# Antibody substitutions on a charged helical surface

The binder, an antibody Fv, covers a mostly helical surface of the essential protein Yae1 N-terminal domain-containing protein from Dialister sp. One stretch of this surface is lined with lysines and glutamates, while another mixes charged and hydrophobic side chains. All structures and binding effects described here come from computation, not from experiment.

Target sequence, possibly one domain of the protein: MELQKYKTEGMQEGIEIGMKQGMEKGMEKGMEKGMEKGMEKKGRTVIMNLLKLNMPIDNIAAATESPIPYVKEIAREAGYSV

Starting design: VH: EVQLVESGGGLIQPGGSLRLSCAASGFTFSIYWMSWVRQAPGKGLEWVSVILVFGKTYYADSVKGRFTISRDNSKNTLYLQMSSLRAEDTAVYYCARDNLDGFDYWGQGTMVTVSS VL: DIQMTQSPFTLSASVGDRVTITCRASQSIGSDLNWYQQKPGKAPKLLIYAASNLQSGVPSRFSGSESGTDFTLTISSLQPEDFATYYCQQDGAWPLTFGQGTKVEIK

Backbone model:
Amino acid sequence: MELQKYKTEGMQEGIEIGMKQGMEKGMEKGMEKGMEKGMEKKGRTVIMNLLKLNMPIDNIAAATESPIPYVKEIAREAGYSV
Amino acid sequence: EVQLVESGGGLIQPGGSLRLSCAASGFTFSIYWMSWVRQAPGKGLEWVSVILVFGKTYYADSVKGRFTISRDNSKNTLYLQMSSLRAEDTAVYYCARDNLDGFDYWGQGTMVTVSS
Amino acid sequence: DIQMTQSPFTLSASVGDRVTITCRASQSIGSDLNWYQQKPGKAPKLLIYAASNLQSGVPSRFSGSESGTDFTLTISSLQPEDFATYYCQQDGAWPLTFGQGTKVEIK
């Protein structure tokens, strides 16, 4: 009786932990996609605005916390000389 | 003009491997998210995998652990390494560009047939 | 995973008809819903993005709307070239998922 109670309580705790972890992973996946899309869109918008102001590429990369090669490729696609 | 051209499809036995390629031109490949989407004969569309600008990847559960998406920005080429192939992997495989607002350009597709 | 349920599965209509296709998400996806058209033997073509925005080059007879988790593609006056299968697709969460498709047949 007491051993079976501990087994049952352990199984219920494992189920509860598993359900909580599964729910958190589902919310994390949705939040992660939204954050990735939003950050990419906003980052490109800021880079483009700074290019319009003739800010140097290195300064744009520093201000946007973006790799210099990434800023260069965005500038090239938008028609800027780099 | 934007072009995506898939290649590397063919007939393969179950358990085999294939590598698909997608040659991109007419846009700055390195700054786009790129996906593979497949369609079994007579069936609907199924998203397979994506690779983000800085190399992060995601997969459909049906292919996780068996398929690997990759890109070579110096060659403007997207890849899909497929292994442990199964009959249910039989499909036309499309390369698609993701502009963060849907798949705005698609290739013509390459057919993969997994059959004994 | 977010399931996308399309209806109807098949639709027969005449040239000039108003056609409505619906898509329901199994959970909230905001406006992160795209519509594609696919003709036999061809790759899909993006029609509508972010639920209601018309992709460049797409005729204005196509429109999209949303209400909660229900999404609608409308063709205001069906044309012969609109014979195709239409897919909805959510891009609000990984994995990305498509509806089953709606085949529109012209009488």

HC and LC denote the binder's heavy and light chains, each numbered sequentially rather than by an antibody scheme. Residues without either prefix belong to the target. Each variant is built on and compared with the incumbent, the best design so far.

## HC T28S

HC T28, in CDR-H1, rests against target E73 and E77, and its backbone hydrogen-bonds to E77. What happens when it loses its methyl group?

Predicted binding is improved, and this variant becomes the incumbent. Serine keeps those contacts and adds a hydrogen bond to E73, perhaps because an unbranched side chain can turn its hydroxyl toward the carboxylate more freely.

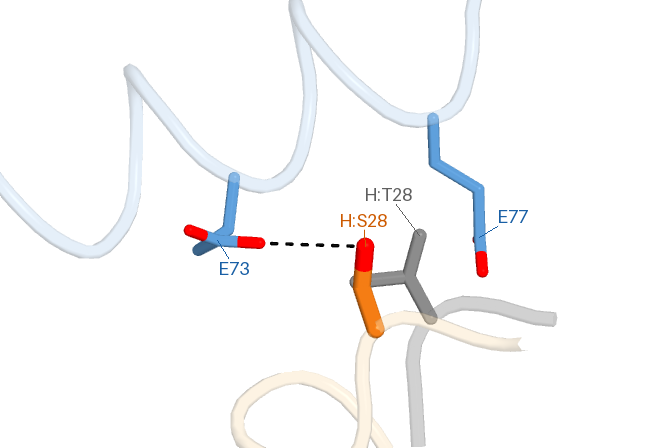
HC T28S beside target E73 and E77, with the old side chain in gray, the new one in orange and target residues in blue. Dashes in these pictures mark polar contacts in a single prediction; the text goes by what most predictions agree on, which may be fewer bonds.

## LC W94Y

In CDR-L3, LC W94 lies against target K33 and hydrogen-bonds to E36. Can tyrosine do the same job?

The substitution is expected to hurt and is dropped. Tyrosine still meets K33, and LC D91 gains a salt bridge to that lysine, but the bond to E36 disappears. The indole probably combines surface area with a well-placed donor in a way the phenol cannot.

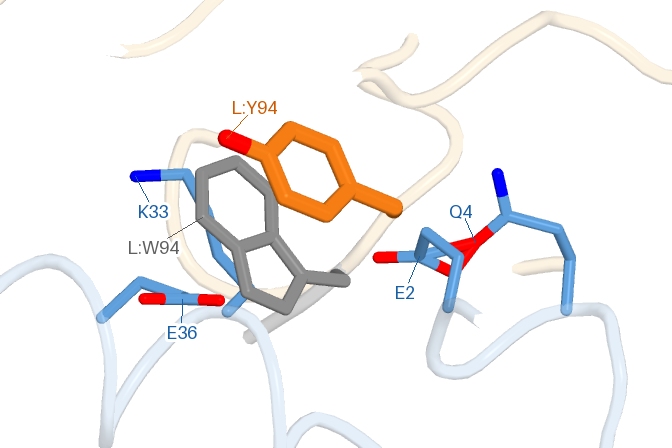
LC W94Y near target K33 and E36.

## HC L100Q

HC L100, in CDR-H3, touches target E40 and K41 while its backbone bonds to K37. How does a polar amide fare among these charges?

Predicted affinity is lower, so leucine stays. Glutamine keeps the backbone bond, leans on K37 and hydrogen-bonds to E40, but gives up the packing against E40 and K41. Charged side chains have nonpolar stems, and covering them may be worth more than an exposed hydrogen bond.

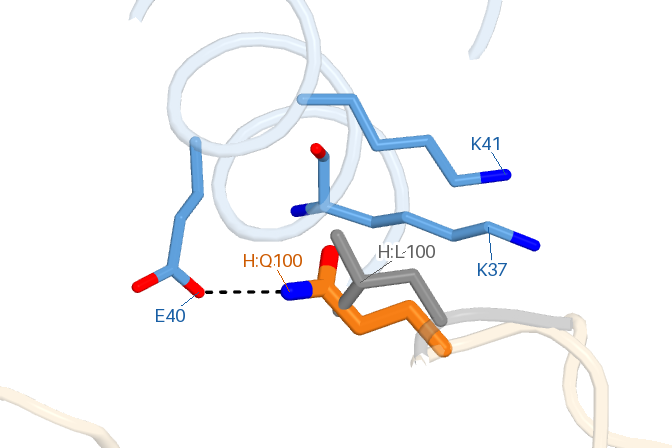
HC L100Q with target K37, E40 and K41.

## LC G92Y

LC G92, in CDR-L3, only grazes target G30 and K33. What does adding an aromatic ring do?

The predicted effect is positive, and the variant takes over as incumbent. Tyrosine settles against G30, where the lack of a side chain plausibly leaves room on the helix. Other contacts shift too: LC D91 pairs with K33 and HC V53 reaches E40, while LC D32 loses its salt bridge to K37 and HC W33 its packing against E40. The ring's own contact may therefore be only part of the reason.

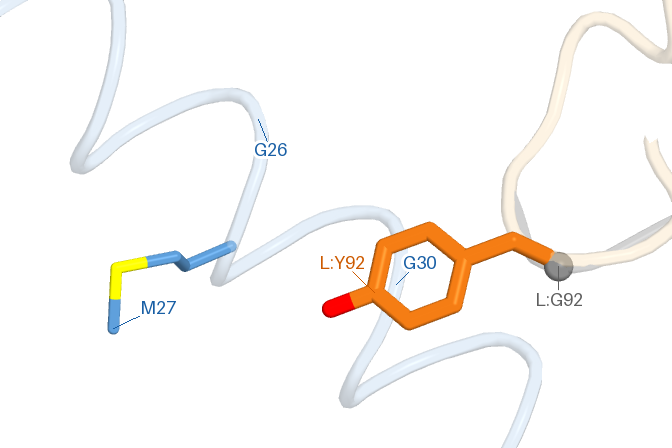
LC G92Y near target G26, M27 and G30.

## LC A93G

Next door, LC A93 touches target K29. Does its methyl group matter?

The glycine variant ranks lower and is set aside. It loses K29 and merely brushes K33, although HC W33 regains contact with E40. Lost packing or a floppier loop could account for the result.

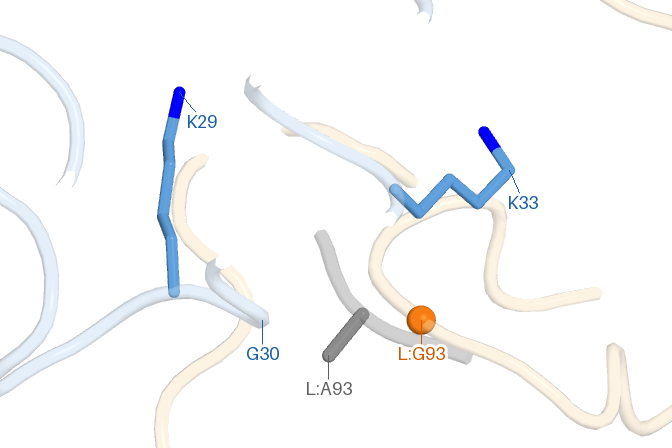
LC A93G with target K29, G30 and K33.

## HC S28D

HC S28 hydrogen-bonds to target E73 and, through its backbone, to E77. How does aspartate compare?

Predicted binding is sharply reduced, and serine is retained. Aspartate still touches E73 and bonds to the backbone of E77, but its negative charge sits close to both glutamates. Repulsion is the likely cause.

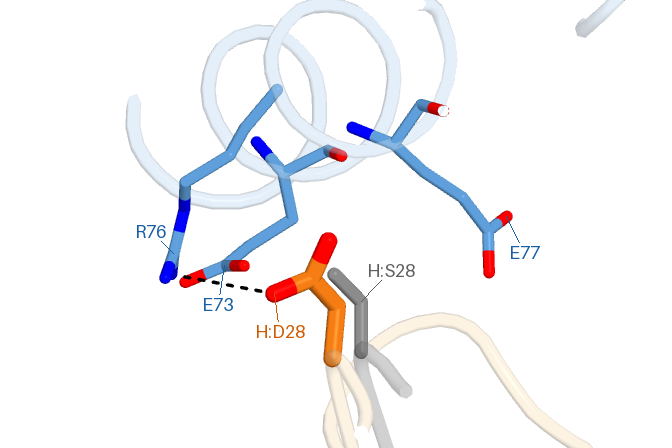
HC S28D near target E73, R76 and E77.

## HC Y32S, HC L100G and LC D91E

HC Y32, in CDR-H1, lies against target E77 and hydrogen-bonds to it. HC L100 covers K37, E40 and K41, and LC D91, in CDR-L3, holds K33 by a salt bridge and a backbone bond. What follows from shrinking the first two and lengthening the third?

This variant ranks far lower and is discarded. Serine has no lasting contact with the target, glycine keeps only a backbone bond, now to K41, and glutamate switches to K37. Removing two large side chains probably costs much of the packing, but no single substitution can be blamed.

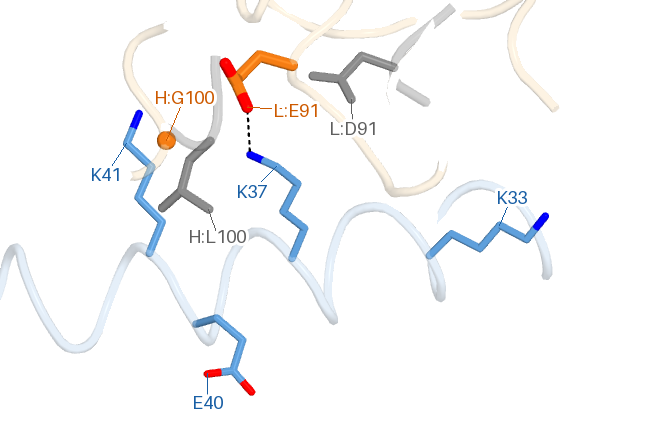
HC L100G and LC D91E with target K33, K37, E40 and K41.

## HC F27Y, HC S28N and HC I31D

In CDR-H1, HC F27 skims target E77 and HC S28 bonds to E73 and E77. HC I31 nestles among Y70, E73, I74 and E77, with its backbone bonded to R44. How does the loop respond to all three substitutions?

The predicted effect is strongly negative, and none is kept. The complex cannot be placed reliably, so there are no new contacts to interpret. An acid at the partly hydrophobic, partly acidic site of HC I31 is a suspect, though this variant cannot isolate it.

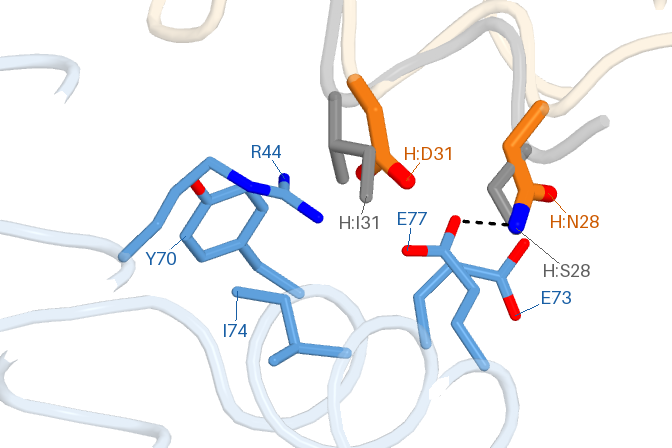
HC I31D and HC S28N with target R44, Y70, E73, I74 and E77.

## HC I31Y

HC I31 fits against target Y70, E73, I74 and E77. What if a tyrosine takes that space?

Predicted affinity is much lower, so isoleucine remains. The ring touches R44, I74 and E77 but leaves Y70 and E73. HC Y32 also loses E77, and HC D101 loses its salt bridge to K41. The site seems shaped for a compact side chain, with extra bulk disturbing other contacts.

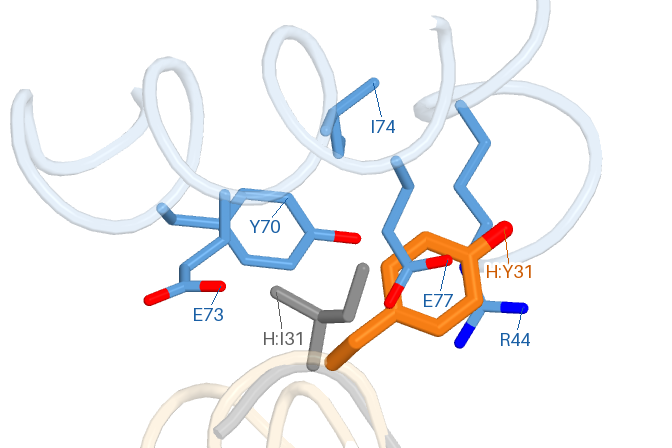
HC I31Y with target R44, Y70, E73, I74 and E77.

## HC Y32R

HC Y32 offers target E77 both a hydrogen bond and a packing surface. How does a positive charge compare?

Predicted binding is essentially unchanged, and the incumbent stands. Arginine forms a salt bridge with E77 but also approaches the positive R44, while HC I31 slips off E77 and HC V53 off E40. The gain and the costs appear to cancel.

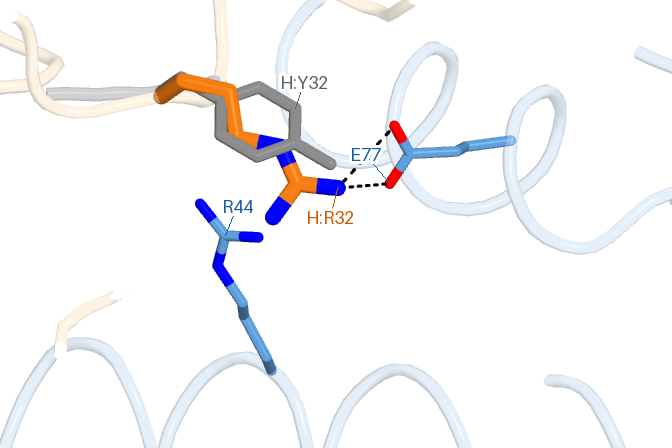
HC Y32R with target R44 and E77.

## HC Y32D

What about a negative charge in place of the same tyrosine, the partner of target E77?

The variant ranks lower and is not adopted. Aspartate makes only marginal contact with R44 and none with E77, and HC S28 loses its hold on E77 as well. This position apparently needs a side chain that can reach and bond to the glutamate, as tyrosine and arginine do.

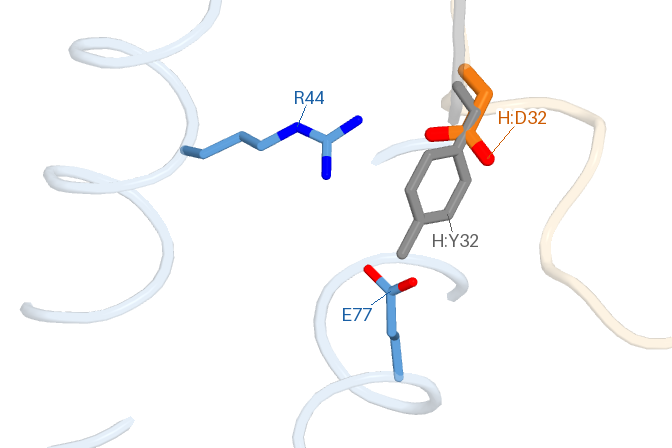
HC Y32D with target R44 and E77.

## LC Q27L

LC Q27, in CDR-L1, makes only glancing contact with target G26. Does a hydrophobic side chain change anything?

The predicted effect is neutral, so glutamine stays. Leucine is just as loosely engaged with G26, suggesting that this position is too peripheral for the swap to count.

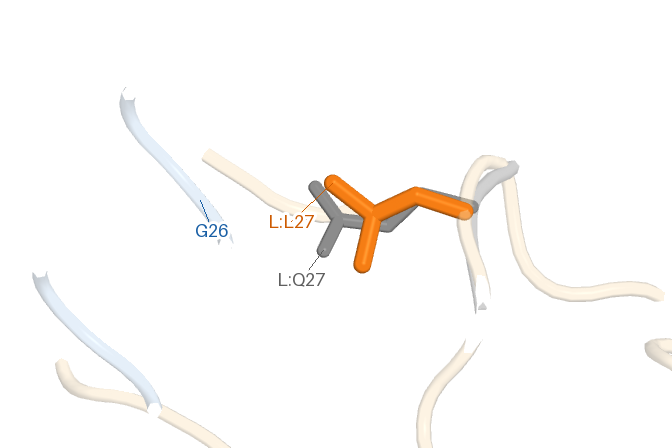
LC Q27L near target G26.

## HC W33F

HC W33, in CDR-H1, lies across target E36 and K37. How does a smaller aromatic ring perform?

It is expected to hurt badly, and tryptophan is kept. Phenylalanine touches E40 but neither of the original partners. The broad indole is probably needed to span their stems, and phenylalanine also lacks its hydrogen-bond donor.

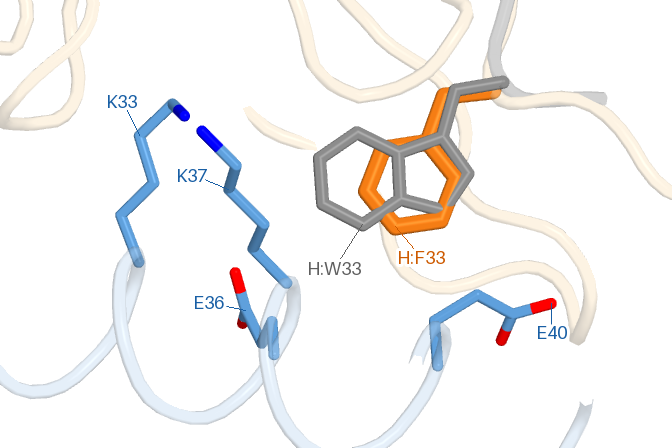
HC W33F with target K33, E36, K37 and E40.

## HC V53T, LC Y92M and LC L96D

HC V53, in CDR-H2, touches target E40 and Y70. In CDR-L3, LC Y92 rests on G30 and LC L96 on K33. What comes of substituting all three?

Predicted affinity is higher, and all three pass into the new incumbent. Threonine hydrogen-bonds to E40 while staying against Y70, aspartate forms a salt bridge with K33, and methionine lightly brushes G30, K33 and G34. Some interactions are lost, including the salt bridges from HC K56 to E32 and HC D101 to K37. Matching polar groups to nearby charges plausibly explains the gain, but the individual contributions are unresolved.

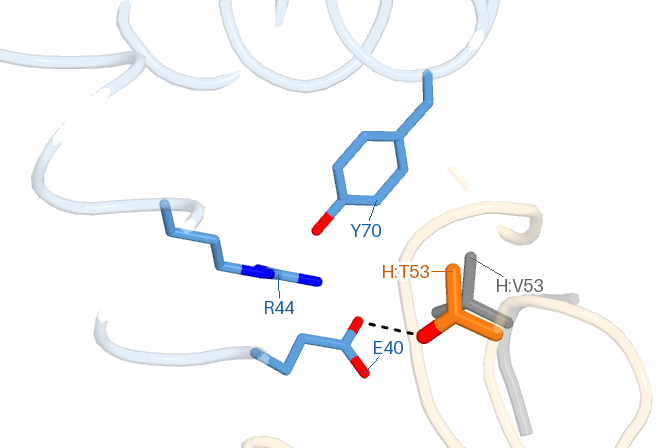
HC V53T with target E40, R44 and Y70.

## HC F27R, HC L52V and LC A93L

HC F27 is at the fringe of target E77, and HC L52, in CDR-H2, presses against E36. LC A93 now only skirts K29, G30 and K33. What does this combination do?

Predicted binding is reduced, leaving the incumbent in place. Arginine lies against the like-charged R76, valine hardly reaches E36, and leucine adds no firm contact. HC S28 also loses E73. Repulsion and thinner packing may both contribute.

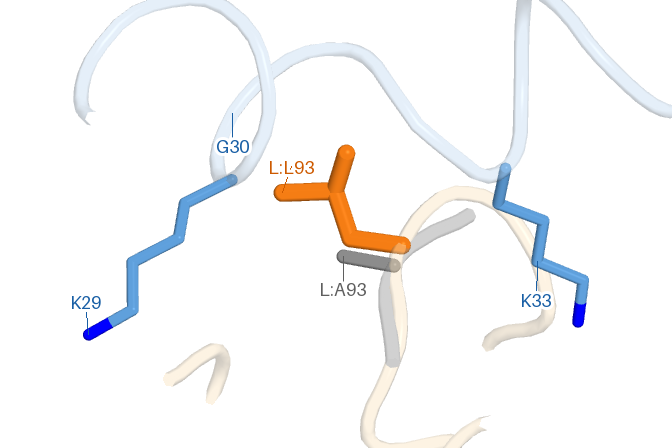
LC A93L with target K29, G30 and K33.

## HC I31D

HC I31 still sits among target Y70, E73, I74 and E77. What does aspartate do there on its own?

The variant ranks far lower and is rejected. Once again, no dependable arrangement of the complex emerges. A carboxylate probably suits neither the hydrophobic residues nor the glutamates, and this substitution could have been enough to sink the earlier CDR-H1 combination.

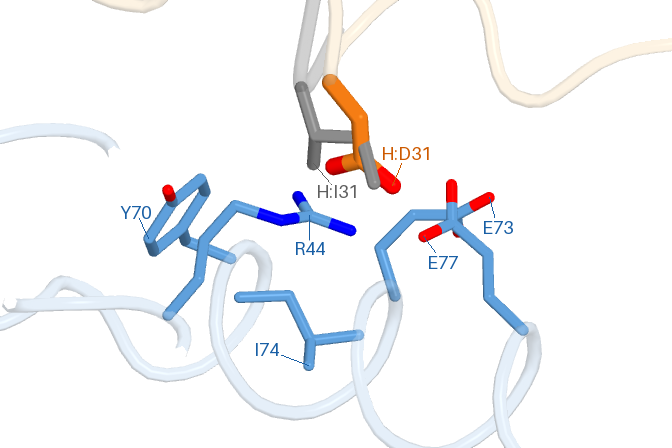
HC I31D with target R44, Y70, E73, I74 and E77.

## LC A93S

LC A93 lies loosely near target K29, G30 and K33. Does a hydroxyl make a difference?

The variant ranks about level with the incumbent, which keeps its alanine. Serine only grazes K33. Alongside the glycine result, this suggests that a small side chain is useful here, perhaps to steady the loop, and that its polarity matters little.

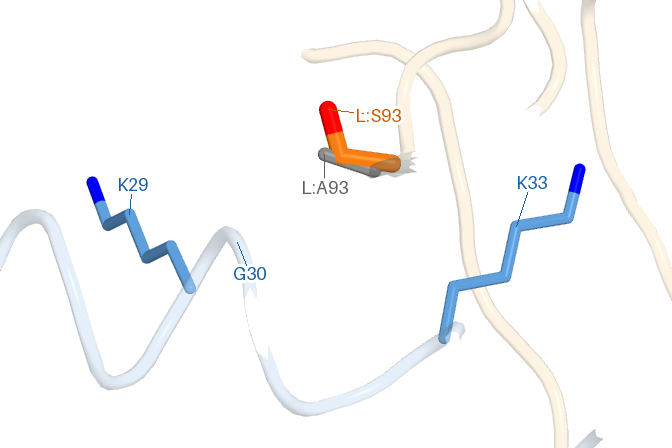
LC A93S with target K29, G30 and K33.

## HC T53G

HC T53 hydrogen-bonds to target E40 and touches Y70. What happens without its side chain?

Predicted binding is greatly reduced, so threonine stays. Glycine makes no stable contact, and HC W33 loses its own hydrogen bond to E40. A side chain linking E40 and Y70 seems important, although this does not show whether threonine beats valine.

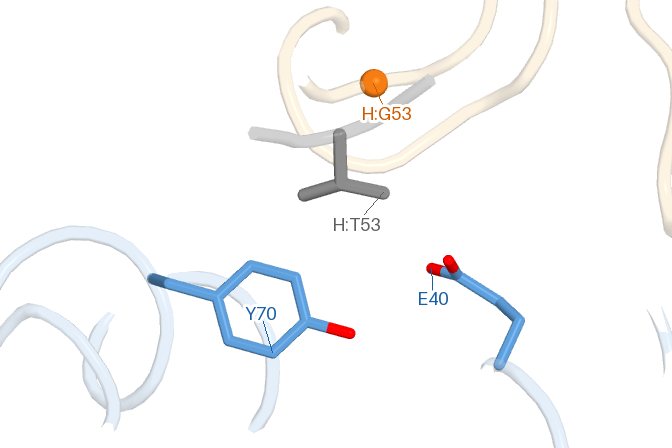
HC T53G with target E40 and Y70.

## What this target wants from a binder

The best design overall carries HC T28S, HC V53T, LC G92M and LC L96D. It ranks far higher than the start, and its interface is predicted with confidence.

Final design: VH: EVQLVESGGGLIQPGGSLRLSCAASGFSFSIYWMSWVRQAPGKGLEWVSVILTFGKTYYADSVKGRFTISRDNSKNTLYLQMSSLRAEDTAVYYCARDNLDGFDYWGQGTMVTVSS VL: DIQMTQSPFTLSASVGDRVTITCRASQSIGSDLNWYQQKPGKAPKLLIYAASNLQSGVPSRFSGSESGTDFTLTISSLQPEDFATYYCQQDMAWPDTFGQGTKVEIK

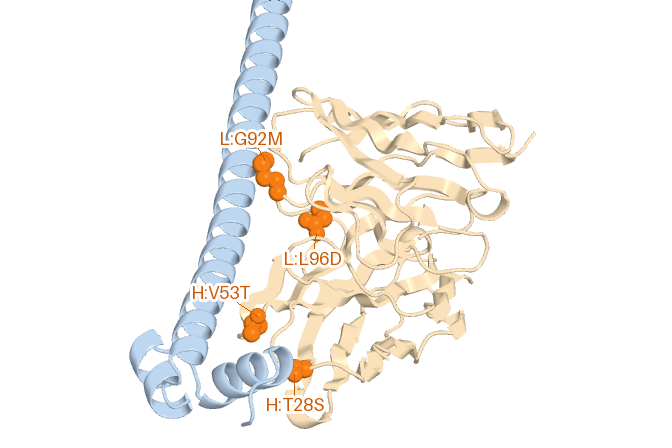
The whole final complex, with the target in pale blue, the binder in pale orange and side chains that differ from the start as orange spheres.

Around target Y70, E73, I74 and E77, the predictions favor a compact hydrophobe at HC 31 and a small neutral hydroxyl at HC 28. HC 32 needs a side chain that reaches E77, with tyrosine and arginine about equal. At HC 53 they favor a small branched residue that links Y70 with E40.

Along the lysine and glutamate stretch, they favor tryptophans at HC 33 and LC 94 and leucine at HC 100, covering the stems of charged side chains. In the final model, LC D96, LC D91 and HC D101 pair with target K33, K37 and K41 respectively, and HC K56 pairs with E36, though none of these pairings is tested alone. LC 92 accommodates a larger residue than glycine, LC 93 takes alanine or serine, and LC 27 appears tolerant.

The predictions argue against acids at HC 28, 31 and 32, a bulky ring at HC 31, smaller rings in place of either tryptophan, and glycine at HC 53 or LC 93. Even on so charged a surface, they favor polar bonds that add to close packing over those that replace it.